The target is dTDP-glucose pyrophosphorylase from Lactobacillaceae.

Target sequence: MDKVILDPNILRKYTLNKYIEAERKNRYIAADLKRKATAYARDVFLQAITYNVSFSWPTKLKFDWYLPDRRIDPDNWTFTQKFIFDGMQRAQIGKRVFLDNDNVKNIKGFDHDFYVDKENPRLEIYEMEVVHEI

Starting minibinder sequence: MISFEELLKEFAELLKDEDIDEDEKREQLRNIGVIIDDIAEKGDVEETKKMVESLEKVMKENEEIAKALRRRYNMLKRRLERLKKEEESQ

Backbone model:
């Protein structure tokens, strides 16, 4: 099963509370935060492409969070999903792009689960089977 | 691992496409640069060798790519020389 790994110690710079704080300061700080978060995610998915890691769209996605501690609430972490999807769409080299569009046609759903792993903090993202009703 | 030669050839074709705007071409070049920089930092001898060989082949055939990627090519060549010396001292 193909997984893509991101670093919560990097993503904690781009949580919801960090974004709100940046917006309240001024729009240029908030725009810079968006740019940096998207660039980090893009670089992760570019690396995935080079190692032939891909998702078969449409799919449902699983996010397994292994957090370094419990200080930041789940809704702050899940906010970073916006930048992760933007990064997937910007991870393009030649004819390859990780995700062409983050719409309902491609993304059928997503689940988030939260664990604590102080020794190996990470976010794992992978495909889940899409269950179709008859 | 994808074929770096195929990737670089696809990018060379993209540069010739008049329907693709210059901002997209620039972003594609930046993304190729990210991949090369990652190999230059932490690639093993085989990954580094494959990229060097692919660059040599494509840069010989495409002056615009040769100009855009010369610095990164030189950086990879230096890494490849270091990695080969490390193997010889074992």
């Amino acid at each position: 099963m193909d997984k893509v790994i991101l670093d919560p110690n990097i993503l904690r710079k781009y949580t919801l509370n960090k974004y709100i704080e940046a917006e309240r300061k001024n729009r240029y700080i908030a725009a810079d935060l968006k740019r940096k978060a998207t660039a980090y995610a893009r670089d992760v998915f570019l690396q995935a492409i080079t190692y032939n890691v891909s998702f078969s769209w449409p799919t449902k996605l699983k996010f397994d969070w292994y957090l370094p501690d419990r200080r930041i609430d789940p809704d702050n972490w899940t906010f970073t999903q916006k930048f992760i999807f933007d990064g997937m769409q910007r991870a393009q080299i030649g004819k390859r792009v990780f995700l062409d569009n983050d719409n309902v046609k491609n993304i059928k759903g997503f689940d988030h689960d939260f664990y604590v792993d102080k020794e190996n903090p990470r976010l794992e993202i992978y495909e889940m089977e899409v269950v179709h009703e008859i | 691992m994808i074929s770096f030669e195929e990737l670089l050839k696809e990018f060379a074709e993209l540069l010739k496409d008049e329907d693709i705007d210059e901002d997209e071409k620039r972003e594609q070049l930046r993304n190729i640069g990210v991949i090369i920089d990652d190999i230059a930092e932490k690639g093993d001898v085989e990954e580094t060798k494959k990229m060097v060989e692919s660059l040599e082949k494509v840069m010989k055939e495409n002056e615009e790519i040769a100009k855009a990627l010369r610095r990164r090519y030189n950086m990879l060549k230096r890494r490849l020389e270091r990695l080969k010396k490390e193997e010889e001292s074992q």

All structures and binding changes described here come from computer prediction, not from laboratory measurement.

What happens when the starting binder, our initial baseline, receives I2R+L7E+E27Q+K42R?

Result: A large predicted loss. In the baseline, I2 lies against target T50, L7 against target I93, and E27 forms a salt bridge with target R90, while K42 has no stable contact. The candidate cannot be placed reliably. Charging two hydrophobic positions and neutralizing an acid could each hurt, but their effects cannot be separated.

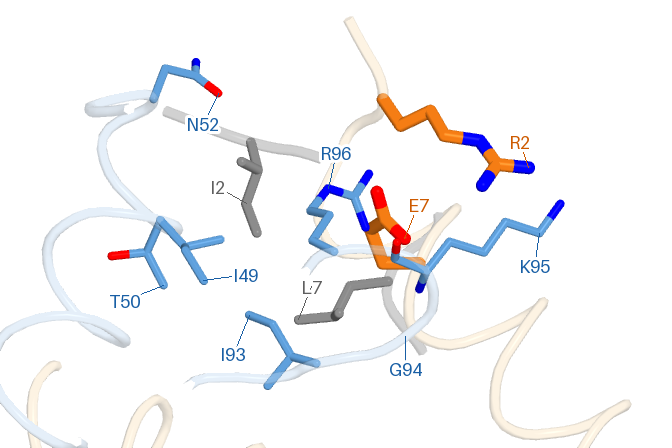
I2R and L7E overlaid on the baseline pose near target T50 and I93, with old side chains gray, new ones orange and target residues blue. These views use one predicted model apiece and draw its polar contacts as dashes; the text follows the consensus of the predictions, so the two can differ.

How does M1Y, at the binder's N-terminus, affect the complex?

Result: It is predicted to destabilize it greatly. M1 rests on target Y51, whereas the tyrosine rests on target N52. Binder I2 shifts to target R96, giving up its packing and backbone hydrogen bond with T50, and binder E47 loses its hydrogen bond to Y51. The rigid ring seems to displace the terminal loop.

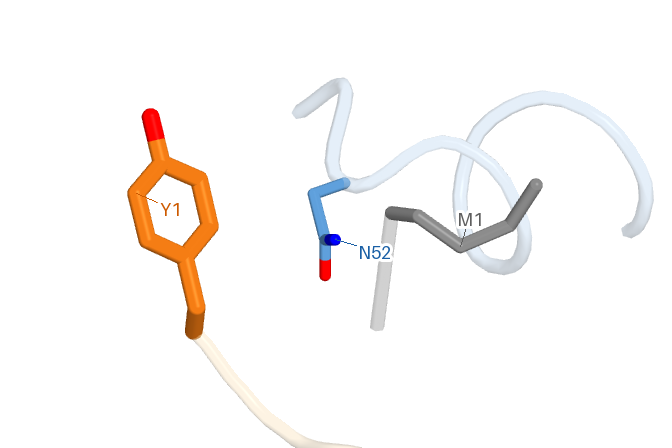
M1Y beside target N52, with the old binder superimposed on the new pose.

What about E10W+E24L+I35Y?

Result: This is a much poorer predicted binder, with no dependable pose. Binder E10, in helix 1, normally pairs with target R96 and hydrogen-bonds to the backbone of K95. In helix 2, E24 only grazes target Q92, and I35 sits against target T50 and I93. Losing the acid or crowding position 35 are both plausible causes.

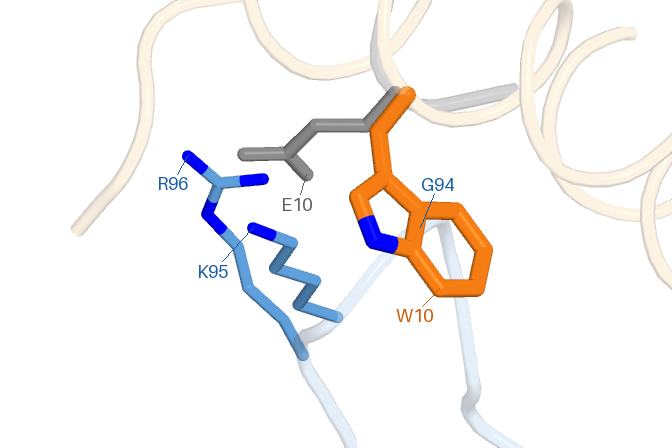
E10W overlaid on the baseline pose beside target G94, K95 and R96.

Does R71K, in binder helix 4, make a difference?

Result: Predicted affinity decreases. Neither arginine nor lysine has a lasting contact with the target here, so the contacts do not explain the change.

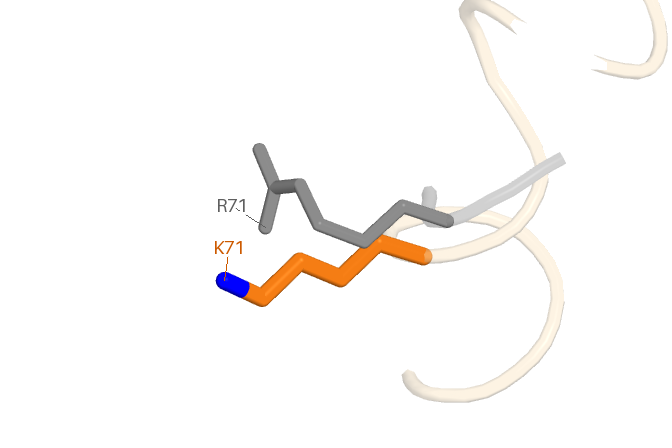
R71K, with no target residue near enough to draw.

How does the binder respond to V34Q in helix 2?

Result: The mutation is strongly disfavored by the calculation. V34 nestles against target D43 and L46, and with glutamine the binding pose becomes uncertain. A longer, polar side chain probably suits the hydrophobic surface of L46 badly.

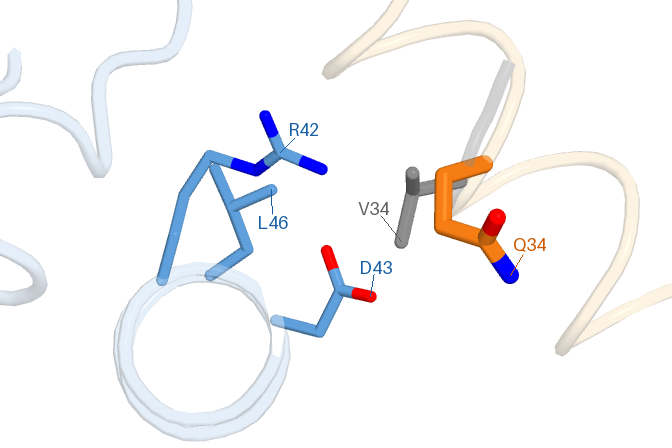
V34Q with target R42, D43 and L46.

What follows from L7M+I35F+D38K?

Result: Predicted affinity drops sharply, and no trustworthy pose emerges. Binder L7 and I35 both touch target I93 in the baseline, and D38 hydrogen-bonds to target Q47. The phenylalanine may be too bulky, or the lysine unwelcome on this basic surface, but neither is tested alone.

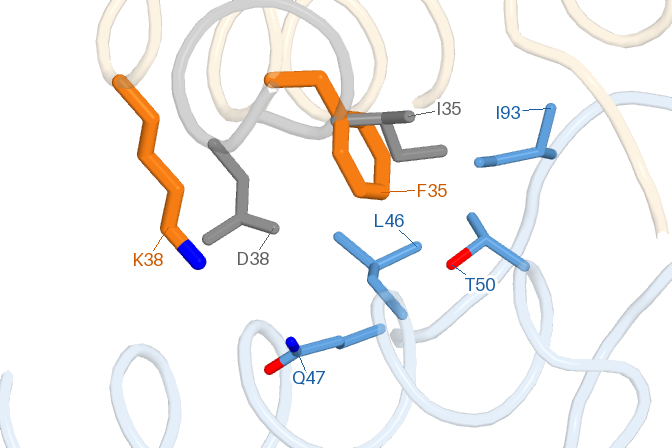
I35F and D38K with target L46, Q47, T50 and I93.

And D38L on its own?

Result: A predicted gain. The aspartate's hydrogen bond to target Q47 gives way to leucine packing against Q47, T50 and Y51, and binder M1 now reaches T50 too. Covering this patch of target helix with a nonpolar side chain appears to be worth more than the polar contact. This candidate becomes the baseline.

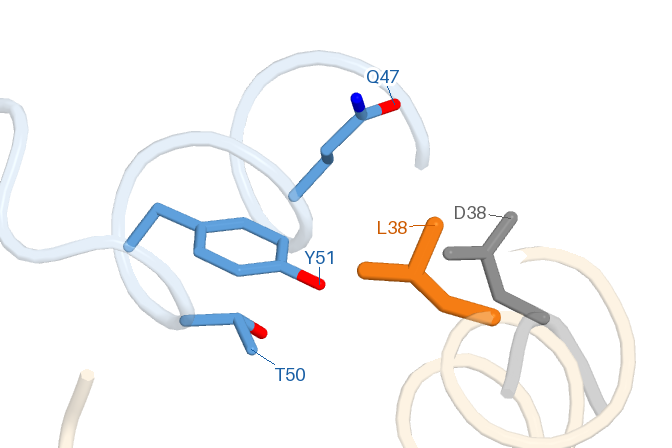
D38L with target Q47, T50 and Y51.

What does I2V+Q28E+R30E do to this baseline?

Result: It gives a better predicted binder. Binder R30 sat near the like charges of target R42 and R90, whereas E30 forms a salt bridge with R42. V2 keeps the packing and backbone hydrogen bond with target T50 and adds contact with I49. E28 still touches target I93 and bonds to the G94 backbone, but no longer leans on Q92. Turning repulsion into attraction is the likeliest benefit, though it is not isolated. All three mutations carry forward.

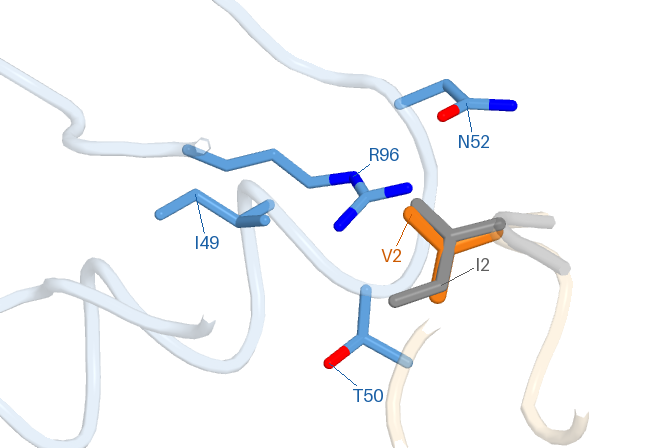
I2V with target I49, T50, N52 and R96.

How does E6N+E28P+N31G+V34F fare?

Result: It is predicted to destabilize the complex severely, leaving its arrangement unresolved. The mutations remove binder E6, which pairs with target R96, and N31, which touches target L46 and bonds to the backbone of R90 and Q92. They also replace E28 beside target G94 and enlarge V34 beside L46. Proline and glycine may weaken helix 2 as well, so there are many possible causes.

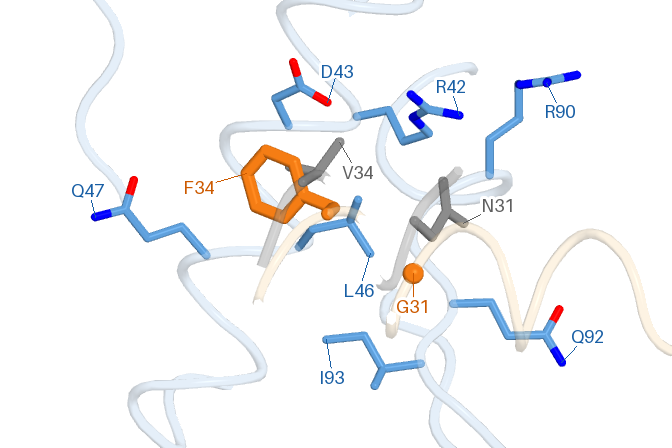
N31G and V34F with target residues including D43, L46, R90 and Q92.

What is the effect of E28R+I35K+L38I?

Result: Another large predicted loss, without a reliable pose. Binder E28 and I35 both adjoin target I93 in the baseline, so the candidate puts positive charges beside a hydrophobic residue in a basic loop. Isoleucine may also fit target Q47 and T50 differently from L38. The individual costs are unknown.

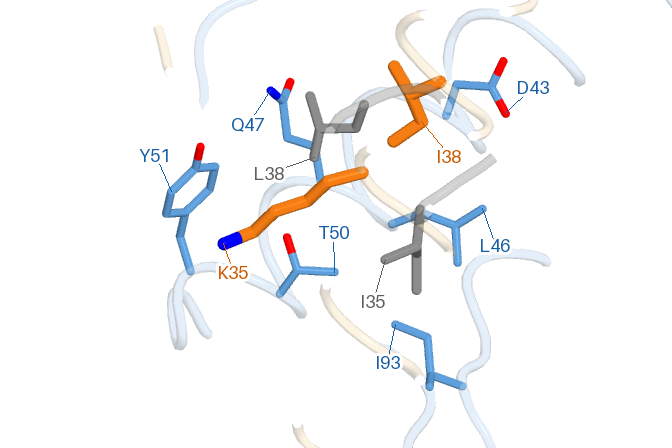
I35K and L38I with target residues including Q47, T50, Y51 and I93.

Where does E30L+I32V+E47Q lead?

Result: To a far poorer predicted binder. L30 merely brushes target R42, with the salt bridge gone. V32 still touches target I93, and binder Q47, in helix 3, keeps the hydrogen bond and packing with target Y51. Elsewhere binder I35 gains contact with target T50, but M1 leaves Y51, V2 leaves I49 and L38 leaves T50. The missing charge pair is a reasonable suspect, alongside this looser packing.

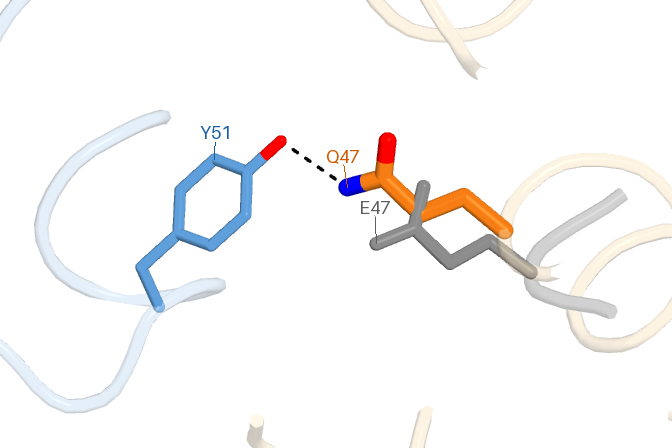
E47Q beside target Y51.

What if the only mutation is N31V?

Result: Predicted affinity decreases steeply, and the binder has no well-defined placement. Valine might still touch target L46, but it cannot reproduce the asparagine's hydrogen bonds to the backbone of target R90 and Q92. This suggests that the amide anchors helix 2.

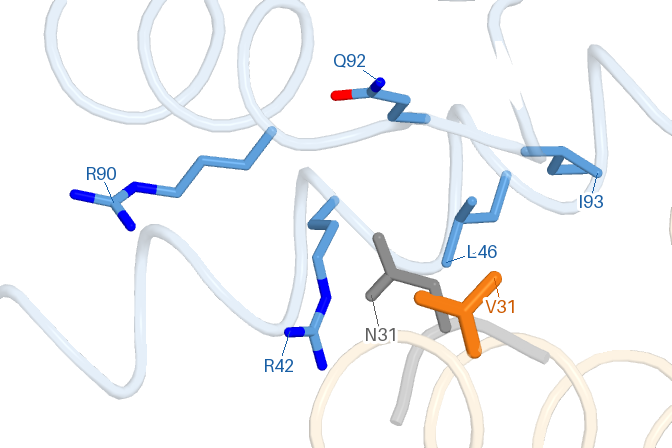
N31V with target R42, L46, R90, Q92 and I93.

How does I32M+I35V+A40I+D44T compare with the baseline?

Result: It is favored by the calculation. Binder M32 and V35 both stay against target I93, while positions 40 and 44 make no persistent target contact before or after. Binder M1 gains a backbone hydrogen bond with target N52, L38 touches Y51 again, and E28 trades packing on I93 for a hydrogen bond to Q92. The reshaped hydrophobic surface may let the binder settle better, though no single mutation can be credited. All four join the baseline.

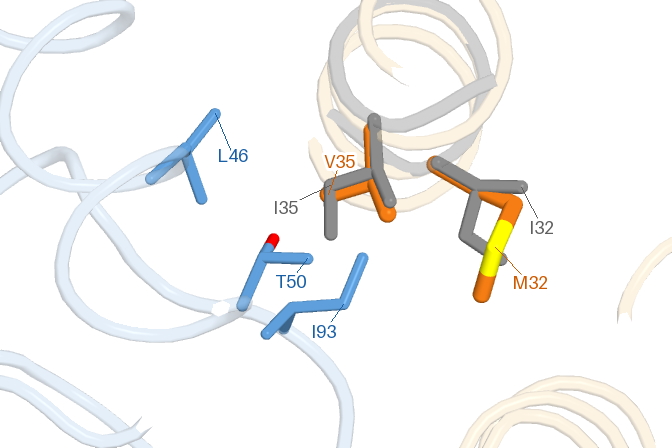
I35V and I32M with target L46, T50 and I93.

What comes of F4E+L7D+E30D?

Result: A large predicted loss. Binder D7 gains a salt bridge with target R96 but gives up the leucine's contact with I93, and E6 and E10 lose their own bridges to R96. The shorter D30 no longer holds target R42, and position 4 loses its faint contact with T50. Binder M1 also leaves target Y51, while L14 meets G94. The new charge pair apparently cannot make up for what is lost.

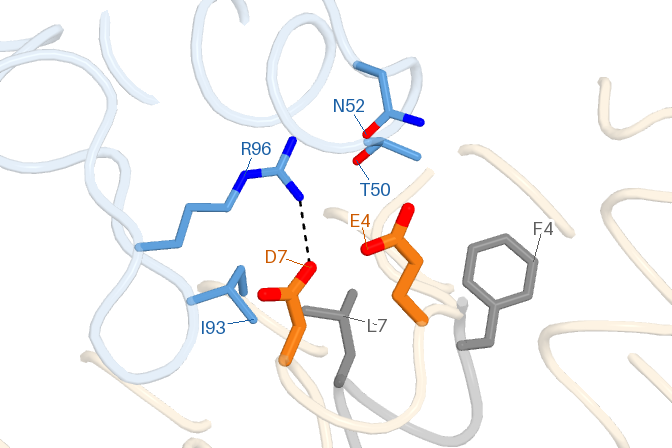
L7D and F4E with target T50, N52, I93 and R96.

How does the complex respond to M1Q+D21S+E27D?

Result: Predicted affinity is essentially unchanged. Binder Q1 stays on target Y51, though without the backbone hydrogen bond to N52. D27 preserves the salt bridge to target R90, and position 21 remains out of steady contact. Keeping the main interactions may explain the tolerance. The baseline is retained.

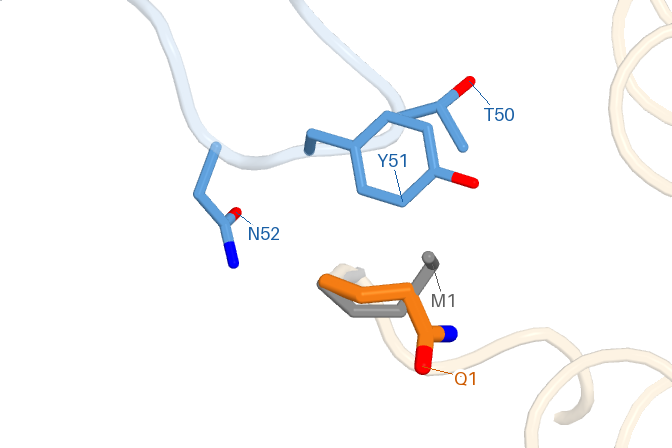
M1Q with target T50, Y51 and N52.

What does E28M do?

Result: There is no clear predicted gain or loss. Methionine drops the glutamate's hydrogen bonds to target Q92 and the G94 backbone and makes no stable contact itself. Meanwhile binder E13 pairs with target K95, and L14 touches G94. Either the lost bonds matter little or these contacts compensate. The mutation is not kept.

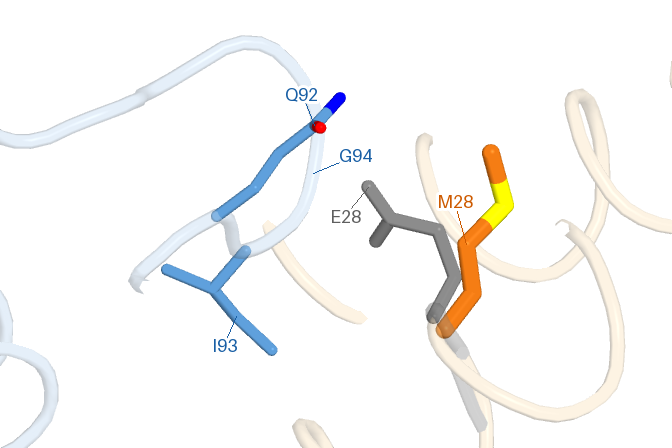
E28M with target Q92, I93 and G94.

The best design overall carries I2V+Q28E+R30E+I32M+I35V+D38L+A40I+D44T. It is a much better predicted binder than the start, and its interface is modelled with confidence.

Final sequence: MVSFEELLKEFAELLKDEDIDEDEKREELENMGVVIDLIIEKGTVEETKKMVESLEKVMKENEEIAKALRRRYNMLKRRLERLKKEEESQ

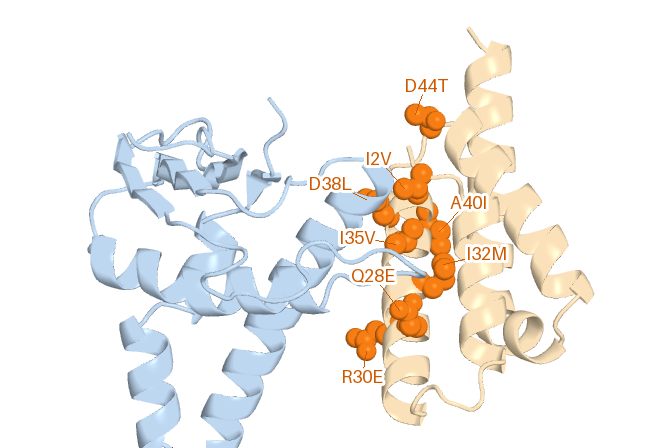
The final complex, with the target pale blue, the binder pale orange and side chains that differ from the start as orange spheres.

For this target, the predictions favor a hydrophobic center bordered by acids. Binder helix 2 carries most of it, with compact V34 against target L46, L38 over target Q47, T50 and Y51, and M32 and V35 joining L7 around target I93. Within this face, binder N31 supplies an amide for the backbone of target R90 and Q92. The single mutations at 31, 34 and 38 give the clearest evidence for these preferences.

At the rim, the favored design pairs binder E30 with target R42, E27 with R90, and E6 and E10 with R96. Aspartate appears acceptable at 27, and position 28 tolerates methionine. At the other edge, binder V2 bonds backbone to backbone with target T50, while E47 and a flexible side chain at position 1 rest against target Y51.

The predictions argue against tyrosine at binder position 1, valine at 31 and glutamine at 34, and even the remote R71K carries a predicted cost. Less certainly, because they appear only in combinations, they also discourage aromatic or charged residues at 35, acids at 7, and removing or shortening the glutamate at 30.